Side-chain preferences of a nanobody directed at a YCII-related domain

The target was a YCII-related domain-containing protein from leotiomyceta, with the sequence: MSSSAPTKEWLVQIPDHPNALDKRLAVRPQHLDGLKPKIDAGIVVFGGATLSKQPAEGEGPDMTGSVMLIKANTEEEVREFLENDPYTKGGAWNPKEAKIWPFKCAVRSAL

The starting binder was a nanobody (VHH) of 121 residues: DVQLVESGGGLVQAGGSLRLSCAASGFTFSDYSMHWGRQAPGKGREWVSYISSDGRYTYYASSVKGRFTISRDNAKNTLYLQMNNLKPEDTALYYCVKDPNPSWPGSGPVWGQGTQVTVSS

Predicted starting complex, target first:
Amino acid sequence: MSSSAPTKEWLVQIPDHPNALDKRLAVRPQHLDGLKPKIDAGIVVFGGATLSKQPAEGEGPDMTGSVMLIKANTEEEVREFLENDPYTKGGAWNPKEAKIWPFKCAVRSAL
Amino acid sequence: DVQLVESGGGLVQAGGSLRLSCAASGFTFSDYSMHWGRQAPGKGREWVSYISSDGRYTYYASSVKGRFTISRDNAKNTLYLQMNNLKPEDTALYYCVKDPNPSWPGSGPVWGQGTQVTVSS
């Protein structure tokens, strides 16, 4: 096993800018494309959108940001990950308001 | 190979309507969210609309909300955009986009070649 593979986990909550849903959706293909190699490598362990509320029947989710579990050696690497993502570059994520916790995942189920 | 082929564009007077189609092949269409985008002459790409893989959720750019309707028929592998009350500023090349699905290993996003919509005043 390569010693270059990160093992430390970081829980990330990053909000979108206000009224950013259109911008988020506009760059979603690029965001998911950029995530794919990191998901395949086990670096992005899970991810999803935060919502302003649970949607009613027939209502689409009102996404307000993201939560992710990321493997990286340092917090700075996590912040670089966030800064370079298409969601940040496209004006959806607000990295200045990101919260990052060192994390120890105890329980996780597959989708 | 993944292919997206748009059709239904043309010349239309302001206030008119068009329905665009995007025929998808080479992938399991029902597993993927889809978008419409457009590019006006001399301008960058602009996102227009999104639809979830099962069709339950739709979103629209503010410039088209209330006038355009995105839909899909997963049995026919086809994405649609109904455009009503067209304005000259809607003039653009319209293209569909396949989102990646992070749960499925596969190709990244794919863009169609586009279909031209020209709205005369």

Residues are numbered sequentially along each chain, without an antibody numbering scheme. All structures and effects reported here came from computational prediction, and none was measured.

The site comprised a helical surface of the target, including Leu21, Asp22, Leu25, Ala26, Arg28, Pro29, Leu32 and Asp33, and a loop around Gly60 and Pro61. In the starting model, binder CDR3 met the stretch from Arg28 to Asp33, with CDR1 alongside. Framework Trp47 of the binder covered target Asp22, Leu25 and Ala26, while the CDR2 tyrosines spanned the helical surface and the loop. Each variant was made from, and compared with, the best design so far, termed the reference.

(1) Our calculations indicated that Gly108→Ser strongly disfavored complex formation. This CDR3 glycine had only grazed target Asp33, yet the variant could not be placed reliably on the target. So slight a contact did not explain the loss; the loop may have needed a backbone conformation that glycine adopts more easily.

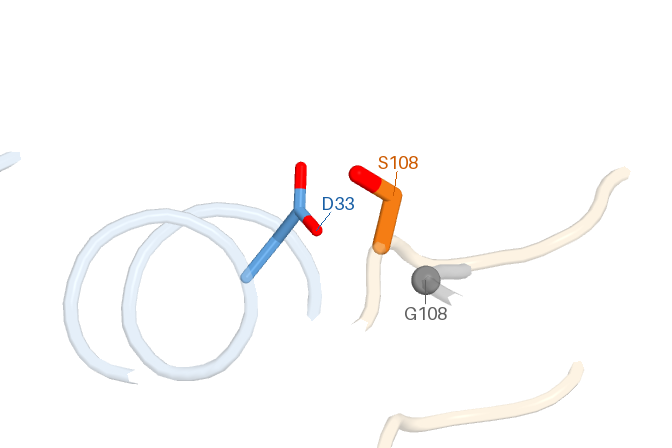
Binder Gly108→Ser near target Asp33, overlaid on the reference pose, with the old residue in gray, the new in orange and the target in blue. Each close-up shows one of several predicted models, with close polar atoms joined by dashes; the text counts only contacts that most of the models share.

(2) With His35→Tyr, the binder likely ranked far below the reference. The CDR1 histidine had rested against target Pro29, and no dependable binding arrangement emerged with tyrosine. The larger ring may not have fitted the space available.

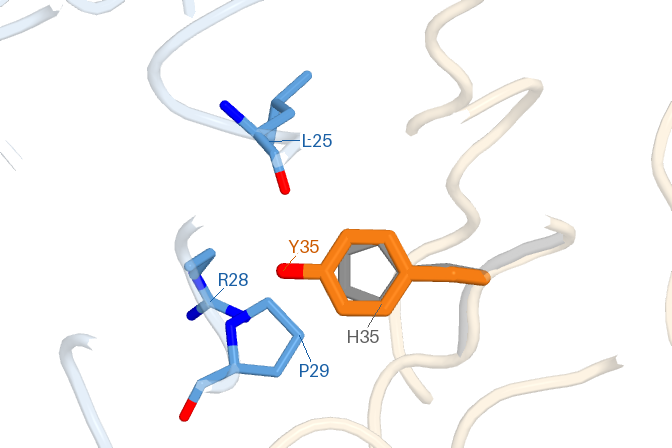
Binder His35→Tyr overlaid on the reference pose, with target Leu25, Arg28 and Pro29.

(3) In our computational screen, Asp99→Tyr was predicted to weaken binding greatly. The CDR3 aspartate had formed a salt bridge with target Arg28, whereas the position of the variant on the target was uncertain. Exchanging a compact counter-charge for a bulky neutral ring was a plausible cause.

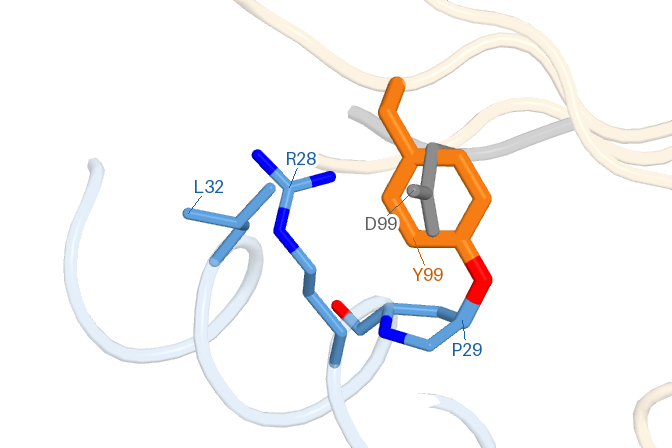
Binder Asp99→Tyr with target Arg28, Pro29 and Leu32.

(4) The predicted effect of Tyr50→Asp was sharply reduced target engagement. The CDR2 tyrosine had lain against target Leu25, and the aspartate variant yielded no well-defined complex. A short, charged side chain was presumably a poor cover for this nonpolar surface.

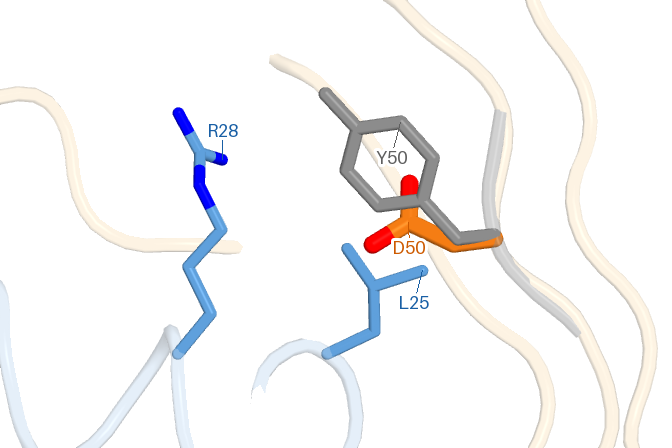
Binder Tyr50→Asp overlaid on the reference pose, with target Leu25 and Arg28.

(5) Pro109→Thr, within CDR3, favored predicted binding, and this variant became the reference. Proline had contacted target Pro29 and Asp33. Threonine stayed against Pro29, hydrogen-bonded to its backbone, and bonded to Asp33 through both its own backbone and its side chain, although binder Tyr57 lost contact with target Glu59. Proline has no backbone NH to donate, so supplying one beside an aspartate may have accounted for the gain.

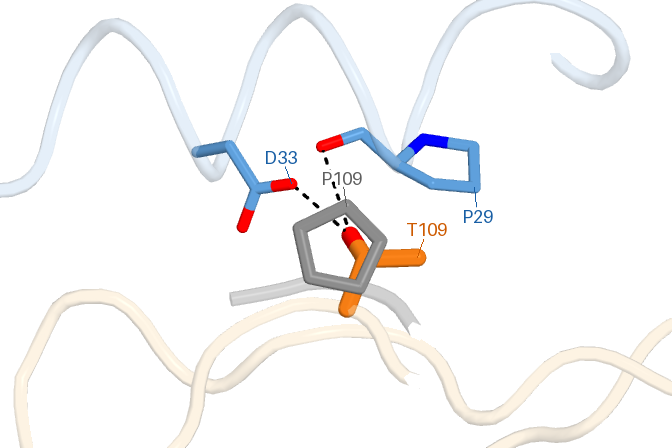
Binder Pro109→Thr with target Pro29 and Asp33.

(6) With Pro100→Tyr introduced, the computed affinity fell steeply. This CDR3 proline had nestled against target Pro29, Leu32 and Asp33, whereas tyrosine met Leu32 and Lys36. In the binder, Thr109 lost both hydrogen bonds to target Asp33, and Pro102 left target Leu32. New contacts from binder Ser33, Tyr57 and Val97 did not compensate, suggesting that the large ring had disturbed the seating of CDR3.

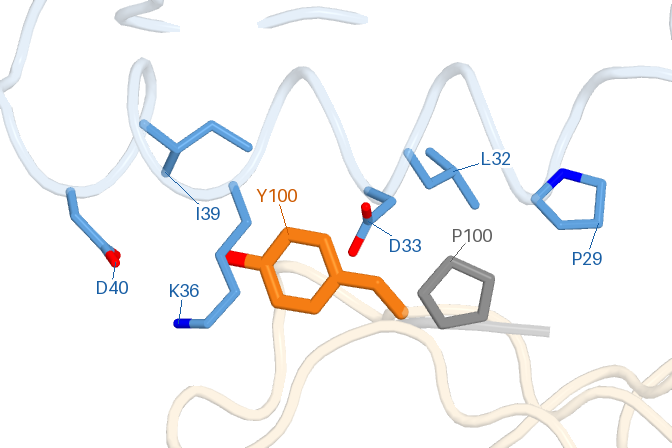
Binder Pro100→Tyr with target Pro29, Leu32, Asp33, Lys36, Ile39 and Asp40.

(7) Our calculations indicated that His35→Leu strongly disfavored complex formation. Leucine gave up the contact with target Pro29 and found no lasting replacement. Binder Thr109 also lost its hydrogen bond to the Pro29 backbone, while binder Trp47 gained one to the backbone of target Asp22. Since tyrosine had also fared poorly, the particular shape or polarity of histidine may have supported the surrounding interface.

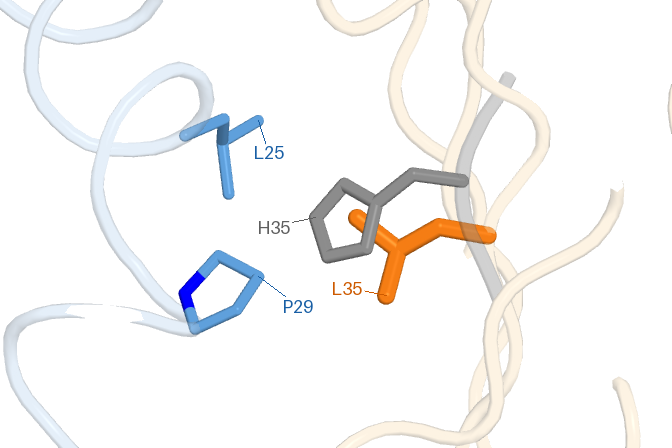
Binder His35→Leu with target Leu25 and Pro29.

(8) With Thr109→Ile, the binder likely ranked alongside the reference, and threonine was retained. Isoleucine lacked the hydroxyl and its hydrogen bonds, but lay against target Pro29 and Asp33 and preserved the bond from its own backbone to Asp33. The hydroxyl therefore seemed dispensable, leaving the backbone bond and a compact, β-branched shape as the likelier advantages.

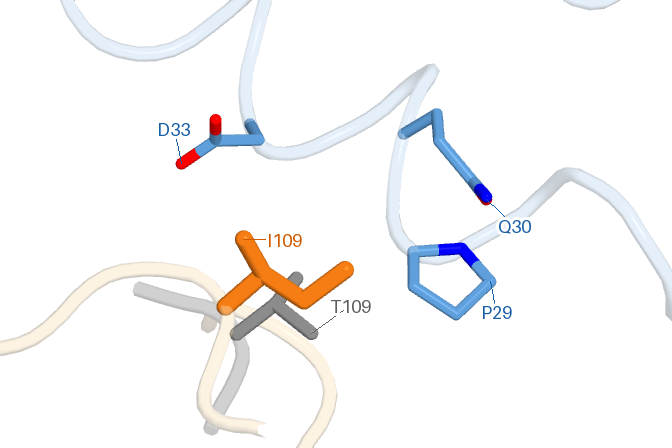
Binder Thr109→Ile with target Pro29, Gln30 and Asp33.

(9) In our screen, Thr109→Arg was predicted to weaken binding substantially. Arginine touched target Pro29 and Gln30 but kept none of the hydrogen bonds of threonine and formed no salt bridge with target Asp33. Binder Tyr57 regained target Glu59. The long side chain may have drawn the backbone away from Asp33, despite their opposite charges.

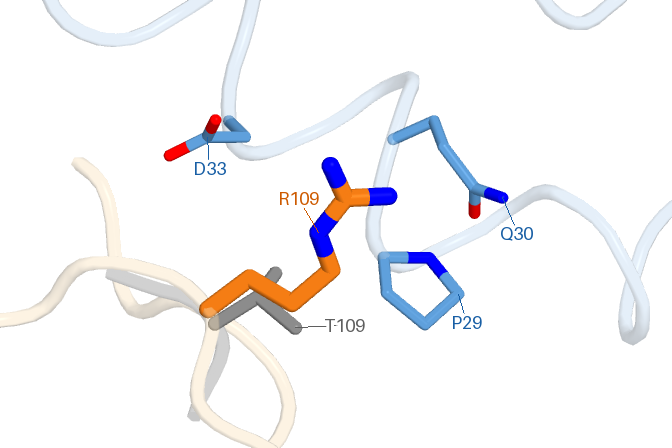
Binder Thr109→Arg with target Pro29, Gln30 and Asp33.

(10) The modelled effect of Pro100→Phe was a large reduction in target engagement. The fit of proline against target Pro29, Leu32 and Asp33 gave way to a complex that could not be modelled with confidence. Both aromatic replacements had fared badly, which pointed to ring bulk or lost backbone rigidity rather than to the tyrosine hydroxyl.

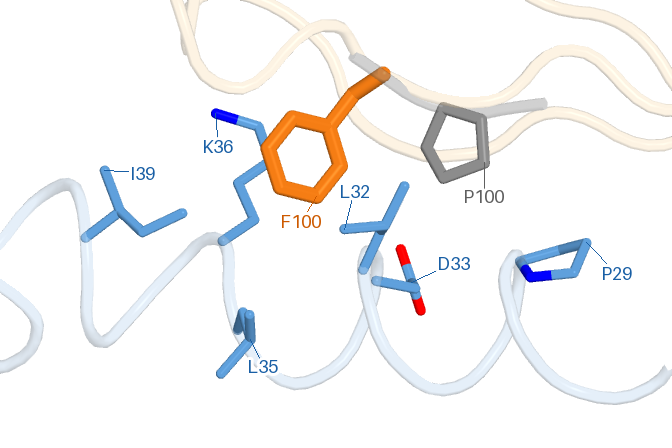
Binder Pro100→Phe with target Pro29, Leu32, Asp33, Leu35, Lys36 and Ile39.

(11) Pro102→Met, within CDR3, strongly disfavored predicted binding. In the reference, proline touched target Leu32 and Ile39; methionine kept Leu32 but exchanged Ile39 for Lys36, and binder Tyr57 again reached target Glu59. These modest changes hardly explained so large a loss, although a long, flexible side chain may have unsettled the loop.

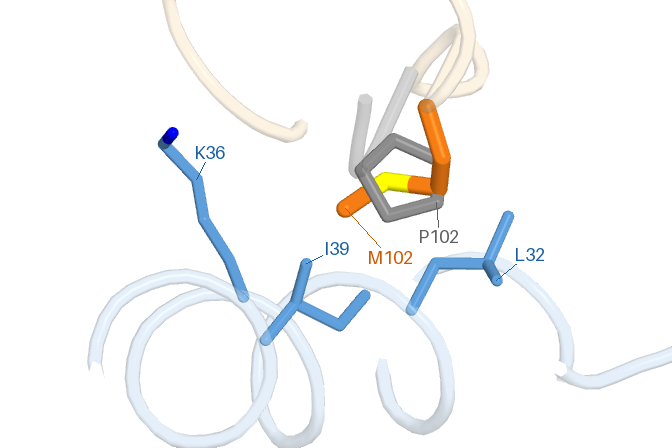
Binder Pro102→Met with target Leu32, Lys36 and Ile39.

(12) With Ser33→Trp introduced, the predicted affinity rose, and the mutation was carried forward. The CDR1 serine had scarcely reached target Arg28, whereas tryptophan lay against it, plausibly because a broad aromatic face suits arginine. Binder Trp47 and Tyr50 gained hydrogen bonds to the target backbone at Asp22 and Leu25, respectively. Target Pro29 lost its contact with binder His35 and its hydrogen bond with binder Thr109, so neither interaction appeared essential.

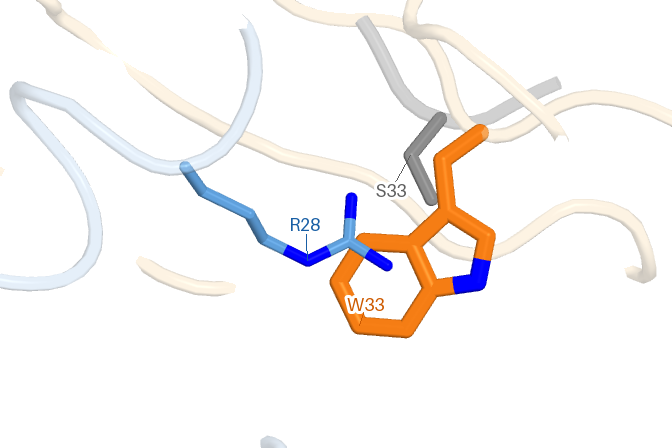
Binder Ser33→Trp with target Arg28.

(13) Our calculations indicated that Asp99→Trp heavily disfavored complex formation. Tryptophan spread over target Arg28, Pro29 and Leu32, but the salt bridge was gone. Binder Trp33, Tyr59 and Pro100 also parted from target Arg28, Leu21 and Pro29, respectively. As with tyrosine at this position, aromatic bulk seemed no substitute for a small acidic group.

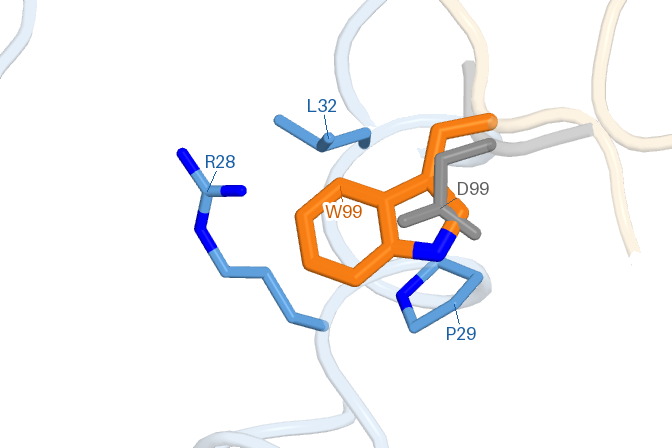
Binder Asp99→Trp with target Arg28, Pro29 and Leu32.

(14) With Tyr59→Arg, the binder likely ranked far below the reference. The CDR2 tyrosine had bridged target Leu21 and Leu25 and loop residues Gly60, Pro61 and Met63, with a hydrogen bond to the Pro61 backbone. Arginine kept the leucines and formed a salt bridge with target Asp22, but released the loop. The binder shifted, and its Trp47 and Tyr50 lost their hydrogen bonds. The new charge pair apparently could not replace a ring that joined both parts of the site.

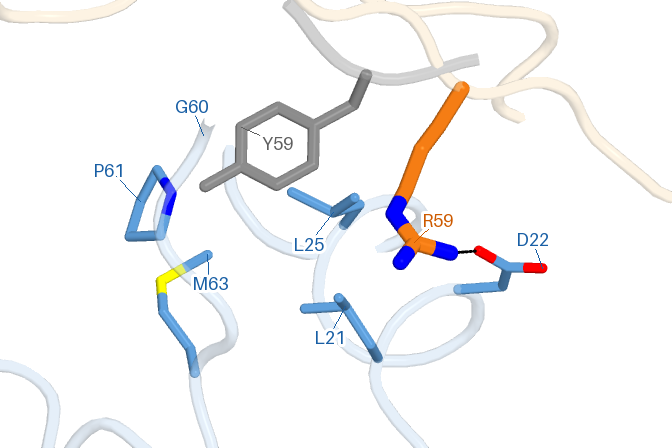
Binder Tyr59→Arg with target Leu21, Asp22, Leu25, Gly60, Pro61 and Met63.

(15) In our screen, Tyr50→Thr was predicted to weaken binding. Tyrosine had both covered target Leu25 and hydrogen-bonded to its backbone, whereas threonine only brushed it. Binder His35 and Asp99 gained packing against target Pro29 and Arg28, respectively, but binder Trp47 lost its hydrogen bond and binder Tyr59 left target Gly60. Like aspartate, threonine was probably too short for this position.

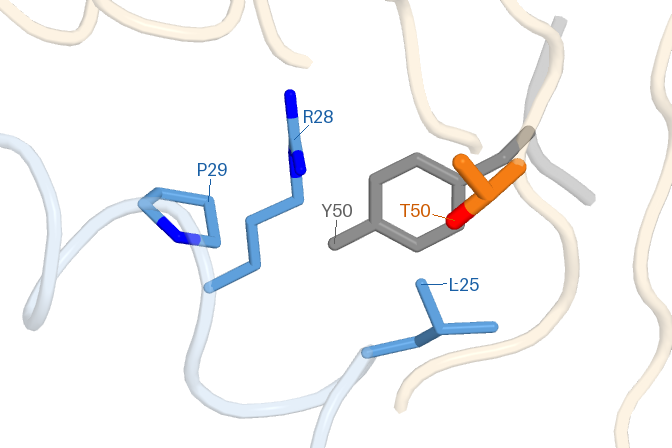
Binder Tyr50→Thr with target Leu25, Arg28 and Pro29.

(16) The predicted effect of Trp104→Met was improved target engagement, and this variant became the reference. The CDR3 tryptophan had made only marginal contact with target Lys36, whereas methionine formed a hydrogen bond to it. Because that bond came from the binder backbone, the slimmer side chain may have helped indirectly by letting the loop settle.

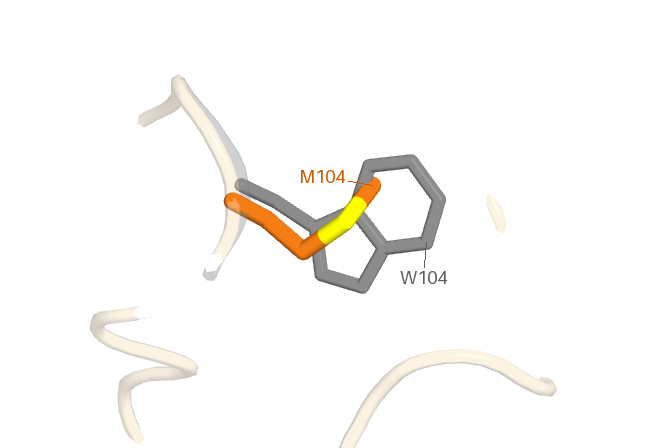
Binder Trp104→Met, with no target residue close enough to be drawn.

(17) Trp33→Ala, within CDR1, disfavored predicted binding. Alanine no longer reached target Arg28 and made no other persistent contact. Binder Trp47 and Tyr50 lost their hydrogen bonds and binder Tyr57 left target Pro55, although binder His35 and Asp99 gained packing. This largely reversed the changes seen on introducing tryptophan, supporting the inference that the ring both covered Arg28 and helped position its neighbors.

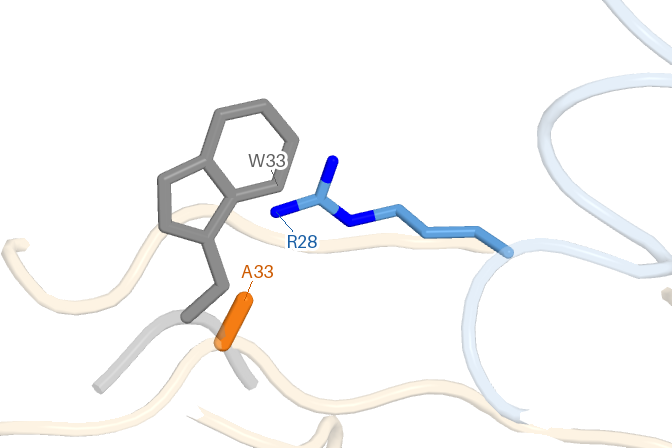
Binder Trp33→Ala with target Arg28.

(18) With Pro102→Thr introduced, the computed affinity held steady, and proline was retained. In this reference, proline touched only target Leu32. Threonine kept that contact, added target Ile39 and hydrogen-bonded through its backbone to target Lys36, without evident benefit. Set beside the methionine variant, this suggested that compactness mattered more here than the proline ring itself.

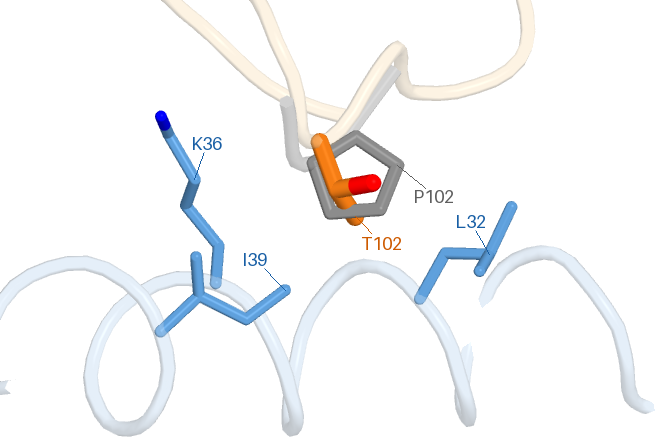
Binder Pro102→Thr with target Leu32, Lys36 and Ile39.

The best design carried Ser33→Trp + Trp104→Met + Pro109→Thr. It ranked far above the starting nanobody, and its interface was predicted with confidence. Its sequence was: DVQLVESGGGLVQAGGSLRLSCAASGFTFSDYWMHWGRQAPGKGREWVSYISSDGRYTYYASSVKGRFTISRDNAKNTLYLQMNNLKPEDTALYYCVKDPNPSMPGSGTVWGQGTQVTVSS

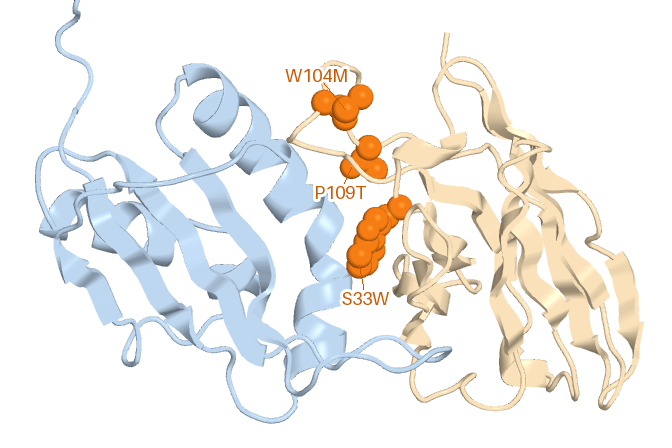
The final complex, with the target in pale blue, the binder in pale orange and the side chains of Ser33→Trp + Trp104→Met + Pro109→Thr as orange spheres.

Taken together, the predictions favored a binder that met target Arg28 with both a small acidic residue at position 99 and a broad aromatic ring at position 33. They favored tyrosines at binder positions 50 and 59, which combined packing around target Leu25 with hydrogen bonds to the target backbone, Tyr59 also holding the target loop. Binder Trp47 and Tyr57 extended this surface, and binder Thr58 formed a backbone-to-backbone hydrogen bond with target Gly60, but these three positions were not varied.

In binder CDR3, the predictions favored Pro100, Gly108, a compact proline or threonine at 102, methionine over tryptophan at 104, and threonine or isoleucine at 109. The last two positions offered backbone hydrogen bonds to target Lys36 and Asp33, respectively. Binder His35 was preferred to both replacements, even though it made no steady target contact in the best design. The changes to avoid in the binder were aromatic rings at 99 or 100, short side chains at 33 or 50, long ones at 102 or 109, and arginine at 59, where a new salt bridge came at the expense of the existing fit.